# A minibinder against ATP synthase subunit delta

The starting design is a 63-residue minibinder that lays five strands against ATP synthase subunit delta from Petrotogaceae.

Target: MKASYFLASKYAQALLGTLEEKGEISRLDEYVEAFQRLKKALESSESLRDMVYSPLIPPKHIVSRMKDVSEFDDTIFVQFLEVLADKRRQNLIPFMSHILYQESLEREKVVEVRLVLPNEVSNTIINQVKQAIQNKTGRKIKLRTQFNEDLIGGLQLYIGDKFFDYSVKGFLQDIQSAYAPIGGGEIFES

Starting design: MLQIIKLDGGKIKISFILEKPHEDLKSLEIGDSLIASRPDLDLEIKRISKDQYELVFTEKKEN

Computed backbone of the complex, before any changes:
């Protein structure tokens, strides 16, 4: 069980890499659907399992049957089925179906970010902030800006459920609650 | 109001102009700073001129 899932993960990663290399990764959901159809058919039909998993049936017949069941005749997909059948590893298909589905969900995640500013700033600065957050999270960003002059200066970020306060308002509130003179300046309570 | 934001390594530097000095910042003399510290972040607010301020946030390193 553990070894079969590990091997299925390696085959899934190989397929994903091929799709990326050939510029077809945007079609990942079509492959996921094809594998889902194969998985469901194998789960529901003993006669299909007997045929597909038989060591006595030539790989080309197995591939032809799996192609028909999947309803997907894409060249990359069929070539991948040929690799599995030649190695007699088509029993990995149900595990691969799950792995590829989970990967498709992760690739579509978008992190919502709300950027609060006291005033408008240039699009260059907006893009710098967006890029910095993308680098920090490793995810695609949907950025929305909001204005609040009460910040006085600086900015605030809402990244998913997390809040980051880089505003003058926030620090003045901290200084006022912890009143103490420090060298180089004076602290006043308003 | 004009705000310029620079992101540089572990620092966020923000220069801004207030059309009217803010009440909590009016008593800060030109050239002087307010300094604050949070567990993960240091802040300095310096008054550059009558209506210009500079804000520097410095991320604290673990260890």
């Amino acid at each position: 069980m553990k070894a079969s899932y590990f091997l299925a993960s390696k085959y899934a990663q190989a397929l994903l890499g091929t799709l990326e290399e050939k510029g077809e990764i945007s079609r990942l959901d079509e492959y996921v659907e094809a594998f889902q159809r194969l998985k469901k058919a194998l789960e529901s039909s003993e006669s299909l399992r007997d045929m597909v998993y038989s060591p006595l049936i030539p790989p080309k017949h197995i591939v032809s049957r799996m192609k028909d069941v999947s309803e997907f005749d894409d060249t990359i997909f069929v070539q991948f089925l040929e690799v599995l059948a030649d190695k007699r590893r088509q029993n990995l298909i149900p595990f691969m179906s799950h792995i590829l589905y989970q990967e498709s969900l992760e690739r579509e995640k978008v992190v919502e970010v709300r950027l609060v500013l006291p005033n408008e700033v240039s699009n260059t600065i907006i893009n710098q902030v967006k890029q910095a957050i993308q680098n920090k999270t490793g995810r695609k960003i949907k950025l929305r800006t909001q204005f609040n002059e009460d910040l006085i200066g600086g900015l605030q970020l809402y990244i998913g459920d997390k809040f980051f306060d880089y505003s003058v308002k926030g620090f003045l509130q901290d200084i006022q609650s912890a009143y103490a003179p420090i060298g180089g300046g004076e602290i006043f309570e308003s | 109001m004009l705000q310029i934001i620079k992101l540089d390594g572990g620092k966020i530097k923000i220069s801004f102009i207030l059309e009217k000095p803010h009440e909590d910042l009016k008593s800060l003399e030109i050239g002087d700073s307010l300094i604050a510290s949070r567990p993960d972040l240091d802040l300095e607010i310096k008054r550059i001129s009558k209506d210009q301020y500079e804000l520097v946030f410095t991320e604290k390193k673990e260890n």

Residues numbered above 100 belong to the target, and all others named here belong to the binder. Leu41 and Phe57 rest on the target's Tyr166, Phe16 and Leu55 on Val168, and Ala36 and Leu43 on Phe171. A binder loop covers Ile152 and Leu172, while Arg38 forms a salt bridge with Asp174 and a hydrogen bond to the Asp165 backbone. All structures and binding outcomes here are computed, not measured.

Each mutant is made from the parent, the best design so far, and compared with it.

## G10D/I35S

G10D/I35S, placed in the starting design, shifts predicted binding favorably. Position 10 has no stable target contact before or after, while Ser35 grazes Phe171 and Ile175 where isoleucine held no contact. Met1 loses its packing on Asn119. These small differences do not explain the gain. Both mutations carry forward.

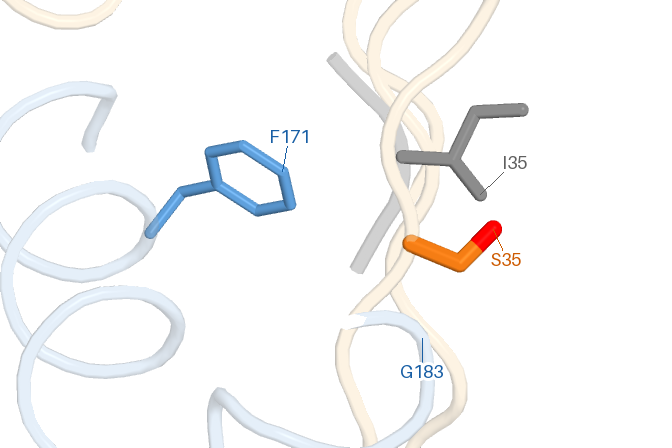
I35S near target Phe171 and Gly183, with the old side chain gray, the new one orange and target residues blue. Only one of the repeated predictions is pictured each time, with dashes for its possible hydrogen bonds; the discussion ignores those that don't recur across predictions.

## Q3L/I5H/L34I

For Q3L/I5H/L34I, the computed binding verdict is unfavorable. Leucine cannot make Gln3's hydrogen bond to the Gly154 backbone, and the more polar His5 gives up Ile5's packing on Ile125 and Leu155. Position 34 stays on Phe171, so a loosened first strand is the likelier cause. The parent stays.

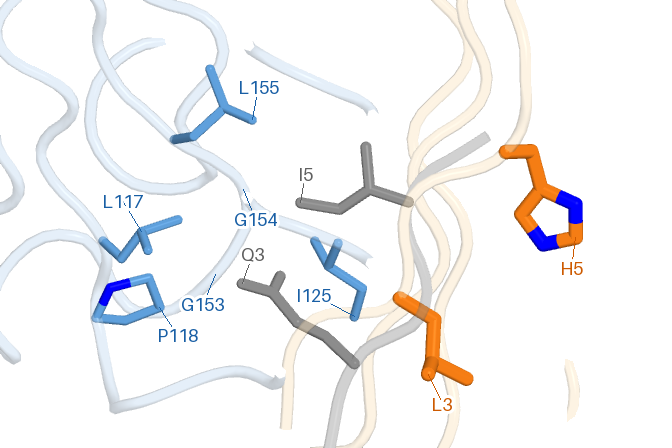
Q3L/I5H beside target Ile125, Gly154 and Leu155.

## L7F/H22F/S35L

L7F/H22F/S35L is flagged for a predicted affinity loss and is dropped. Each larger side chain keeps the old partners: Ala132 for position 7, Ile152 and Leu172 for position 22, and, faintly, Phe171 and Ile175 for position 35. Phe16 adds Gly153. Nothing in these contacts accounts for the loss.

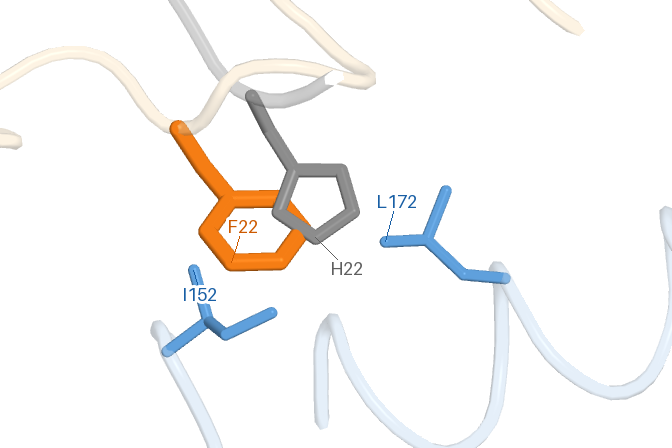
H22F with target Ile152 and Leu172.

## I5M/R38K

I5M/R38K is expected to be strongly detrimental to binding relative to the parent. The mutant cannot be placed reliably on the target and is not kept. Lysine retains the charge but may be unable to hold both Asp174 and the Asp165 backbone as arginine's branched tip does. Flexible methionine may also fit Ile125 and Leu155 less well than Ile5.

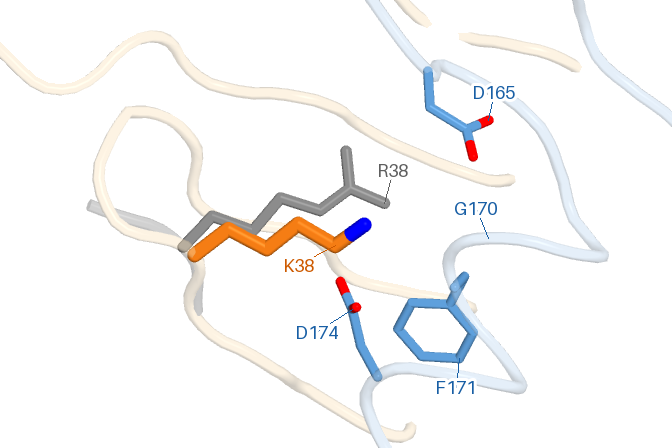
R38K laid onto the parent's pose, near target Asp165, Phe171 and Asp174.

## D24E/S27K

Placed in the parent, D24E/S27K leaves modelled binding about where it was. Asp24 lies against Leu172 and hydrogen-bonds to Gln176, whereas the longer glutamate only brushes them, suggesting that this bond contributes little. Position 27 makes no lasting contact either way. Neither mutation is adopted.

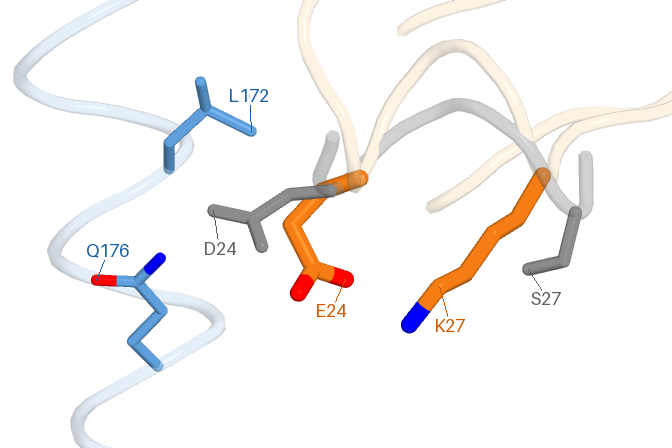
D24E/S27K with target Leu172 and Gln176.

## L34M/L43Y/L55F

The predicted verdict on L34M/L43Y/L55F is unfavorable, so the parent stands. All three positions keep Phe171, while Met34 adds Ile175, Tyr43 hydrogen-bonds to Asp174 and Phe55 adds Ser167. The extra contacts do not explain the result, though enlarging several neighbors around one target ring may crowd it.

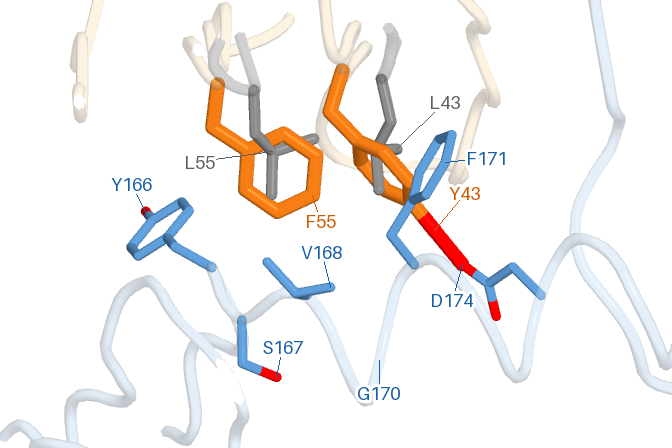
L43Y/L55F among target Ser167, Val168, Phe171 and Asp174.

## D40N/L55F

D40N/L55F draws a flag for a computed loss of affinity and is set aside. Position 40 remains without a stable contact, and Phe55 covers Val168 and Phe171 as leucine does. Elsewhere Arg38 gains a hydrogen bond to the Gly170 backbone, but Ile5 leaves Leu155 and Ile12 leaves Tyr166. The lost packing may outweigh the new bond.

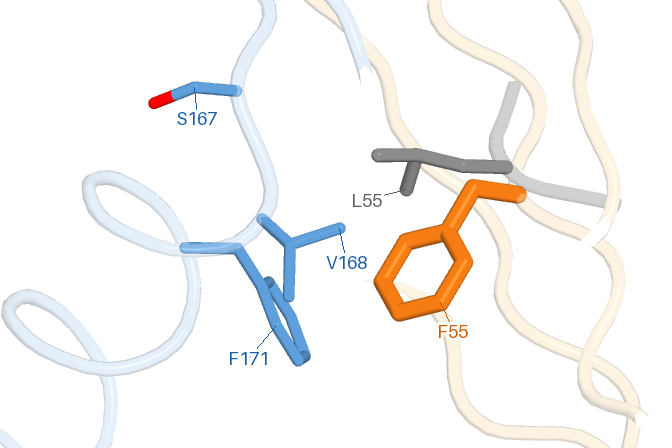
L55F beside target Ser167, Val168 and Phe171.

## L7K/F57L

Relative to the parent, L7K/F57L is predicted to be detrimental to binding. Charged Lys7 abandons leucine's contact with Ala132, and Leu57 still meets Tyr166 but without an aromatic ring. Ile5, Ile12 and Leu55 also lose nonpolar contacts, which gains at Met1 and Ile45 apparently fail to offset. The parent is retained.

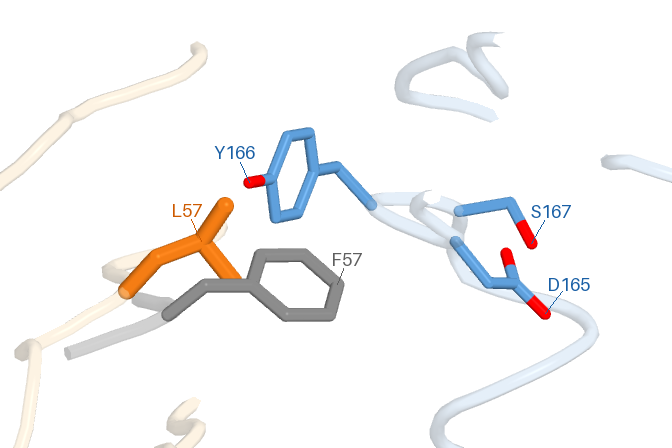
F57L along target Asp165, Tyr166 and Ser167.

## L25K/L34E/L55S

L25K/L34E/L55S shifts predicted binding sharply for the worse and is discarded. The parent's leucines cover Leu172, Phe171 and Val168, and the mutant has no dependable bound arrangement. Charged or small polar side chains are probably poor partners for this greasy face of the target helix.

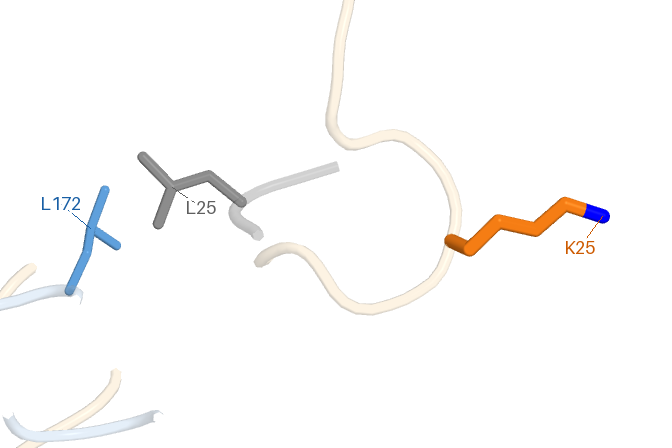
L25K laid onto the parent's pose beside target Leu172.

## L7A/L25Y/E44F

For L7A/L25Y/E44F, the modelled verdict is unfavorable, and the parent remains. Alanine shortens the side chain that reaches Ala132, tyrosine adds bulk at Leu172, and phenylalanine replaces a glutamate that only skims Phe171. The mutant's placement is too uncertain to show which matters.

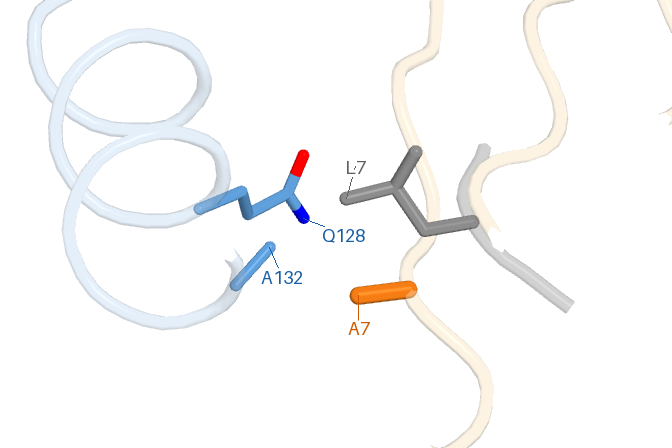
L7A near target Gln128 and Ala132.

## F16T/L25T

The prediction flags F16T/L25T for an affinity loss. In the parent, Phe16 sits on Val168 and Leu25 on Leu172. Small, partly polar threonines would plausibly cover these less well, although no trustworthy pose emerges to confirm it. Neither is kept.

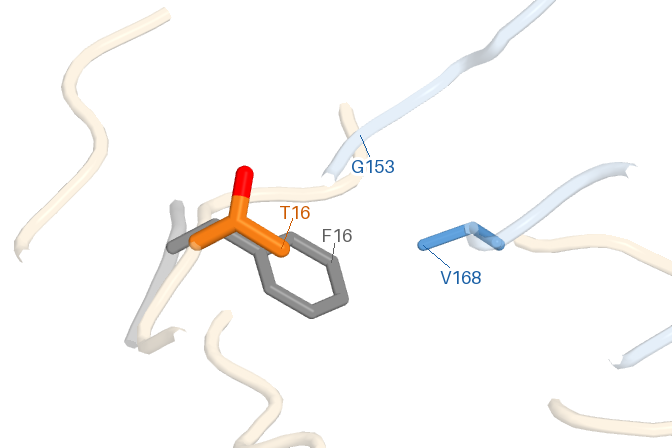
F16T with target Gly153 and Val168.

## L41W/F57S

L41W/F57S is expected to weaken binding and is not carried forward. Leu41 and Phe57 both press on Tyr166 in the parent, while the mutant's position is unresolved. Serine removes a ring from this cluster, and tryptophan may be too bulky to compensate from the neighboring strand.

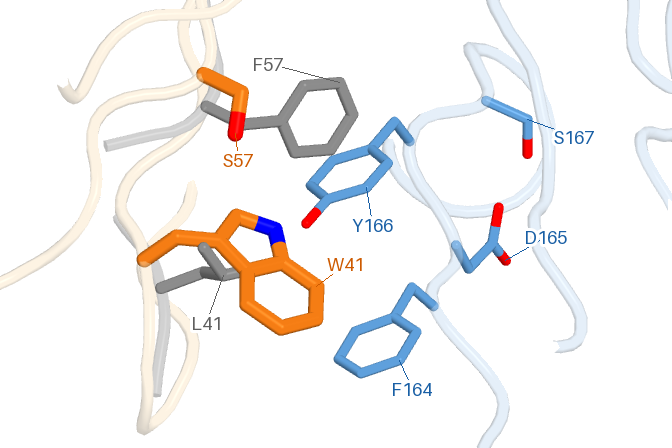
L41W/F57S by target Phe164 and Tyr166.

## H22I/I45V/L55F

H22I/I45V/L55F moves computed binding in a favorable direction and becomes the parent. Ile22 keeps Leu172 but releases Ile152, Val45 keeps Phe171, and Phe55 keeps Val168 and Phe171. The binder shifts, bringing Ile12 to Lys136, Ile14 from Gly154 to Leu155 and Phe16 to Gly153, while Leu34 leaves Phe171.

L55F also appears in two earlier mutants that fare worse, so its company seems to matter. The smaller Val45 may make room for the ring, but no mutant isolates that effect.

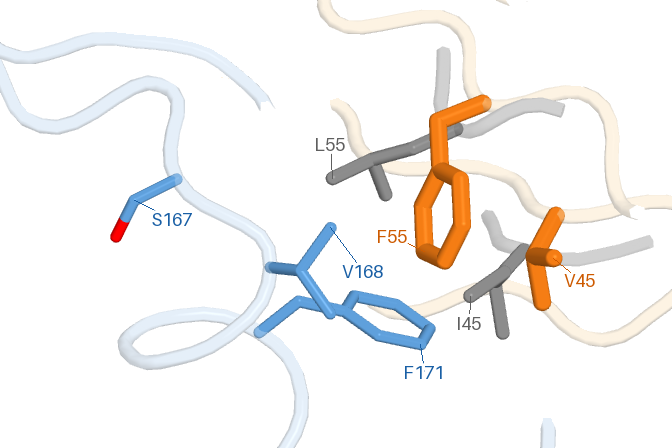
I45V/L55F with target Ser167, Val168 and Phe171.

## K20R/L43Q/F55R

The computed verdict on K20R/L43Q/F55R is strongly unfavorable, leaving the parent in place. No convincing complex is found. K20R is a conservative change at a glancing contact with Ile152, so suspicion falls on glutamine and arginine, which put polarity and charge where Leu43 covers Phe171 and Phe55 covers both that ring and Val168.

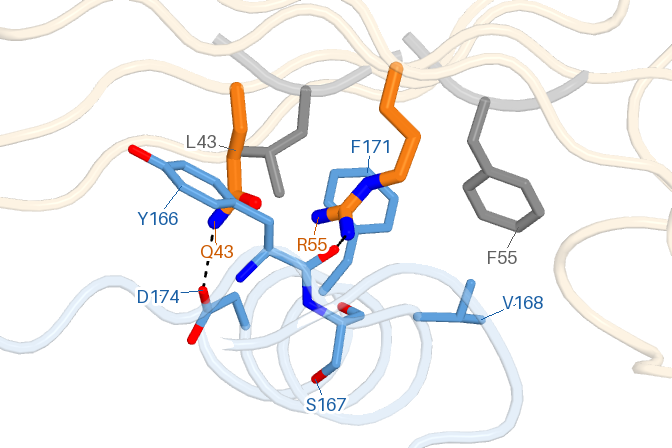
L43Q/F55R near target Tyr166, Val168 and Phe171.

## K6P/L41M/L43A

K6P/L41M/L43A is flagged for a predicted affinity gain, and all three carry forward. Met41 keeps Tyr166, and Ala43 still reaches Phe171 despite its size. Pro6, like lysine, has no stable target contact, but nearby Leu2 gains a backbone hydrogen bond to Gln128 and Ile4 settles on Ala132. Leu18 also gains Gly153, while Ile14 loses Leu155. Proline may reshape the first strand, or alanine may allow a closer fit; their effects cannot be separated.

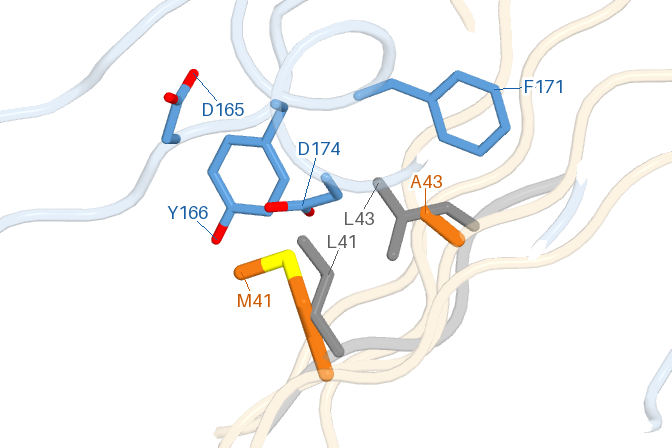
L41M/L43A with target Tyr166 and Phe171.

## F16E/L25Y

F16E/L25Y is predicted to be highly detrimental to binding and is rejected. Glu16 hydrogen-bonds to the Gly154 backbone but forfeits the ring's packing across Gly153, Gly154 and Val168. The new contacts of Leu2 and Ile4 also go. Tyr25 stays on Leu172, which points to position 16 as the likelier cause.

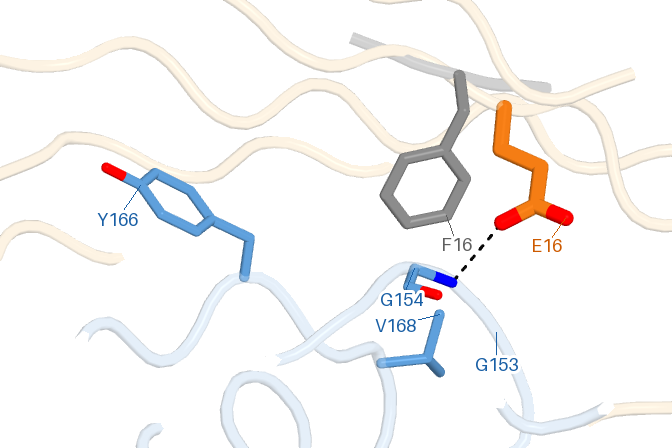
F16E beside target Gly153, Gly154 and Val168.

## F16P/S35I

In the parent, F16P/S35I produces a large unfavorable shift in modelled binding, and it is not kept. Pro16 retains only Gly154, and proline lacks the backbone NH used in strand pairing. Ile35 merely grazes Phe188, against which serine packs, and Leu2 loses Gln128 and Leu155. Losing the ring probably matters, though S35I may contribute.

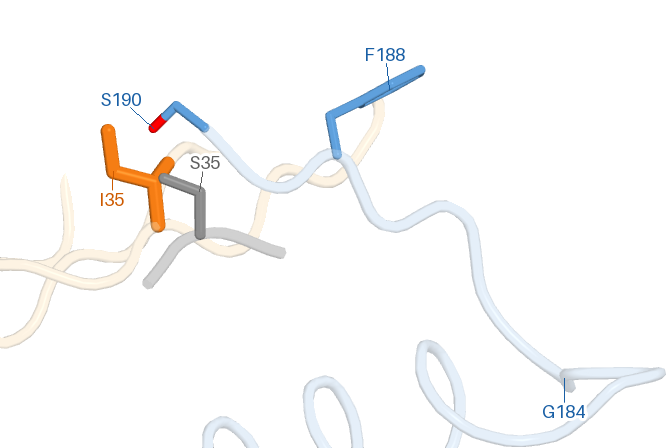
S35I near target Gly184, Phe188 and Ser190.

## G10D/I35S with H22I/I45V/L55F and K6P/L41M/L43A

The best design overall combines these eight mutations. Its predicted binding is far better than that of the starting design, and its interface is modelled with confidence.

Final design: MLQIIPLDGDKIKISFILEKPIEDLKSLEIGDSLSASRPDMDAEVKRISKDQYEFVFTEKKEN

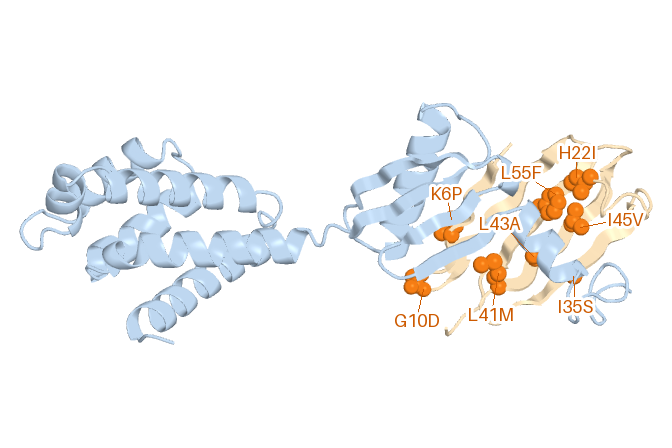
The final complex, with the target pale blue, the binder pale orange and side chains that differ from the start as orange spheres.

## What the target wants from a binder

The predictions favor nonpolar cover over target Tyr166, Val168, Phe171 and Leu172. Binder rings supply much of it: Phe55 on Val168 and Phe171, Phe57 on Tyr166 and Phe171, and Phe16 on Val168 and the flat surface of Gly153 and Gly154. Aliphatic residues fill in around them, with Ile12, Ile14 and Met41 at Tyr166, Ile22 and Leu25 at Leu172, and the small Ala36, Ala43 and Val45 at Phe171. On the first strand, Leu2 covers Leu155 and Ile4 covers Val129 and Ala132.

Around this patch, the favored design pairs opposite charges, Arg38 with target Asp174 and Glu59 with target Lys136. It also keeps a small serine at position 35, against Phe188. The hydrogen bond from Asp24 to Gln176 appears dispensable.

The predictions argue against putting charged or polar residues on the nonpolar patch, removing the rings at positions 16, 55 and 57, disturbing Arg38 or the first strand's packing, and enlarging several neighbors of Phe171 at once. Because every mutant combines mutations, these preferences at single positions remain inferences.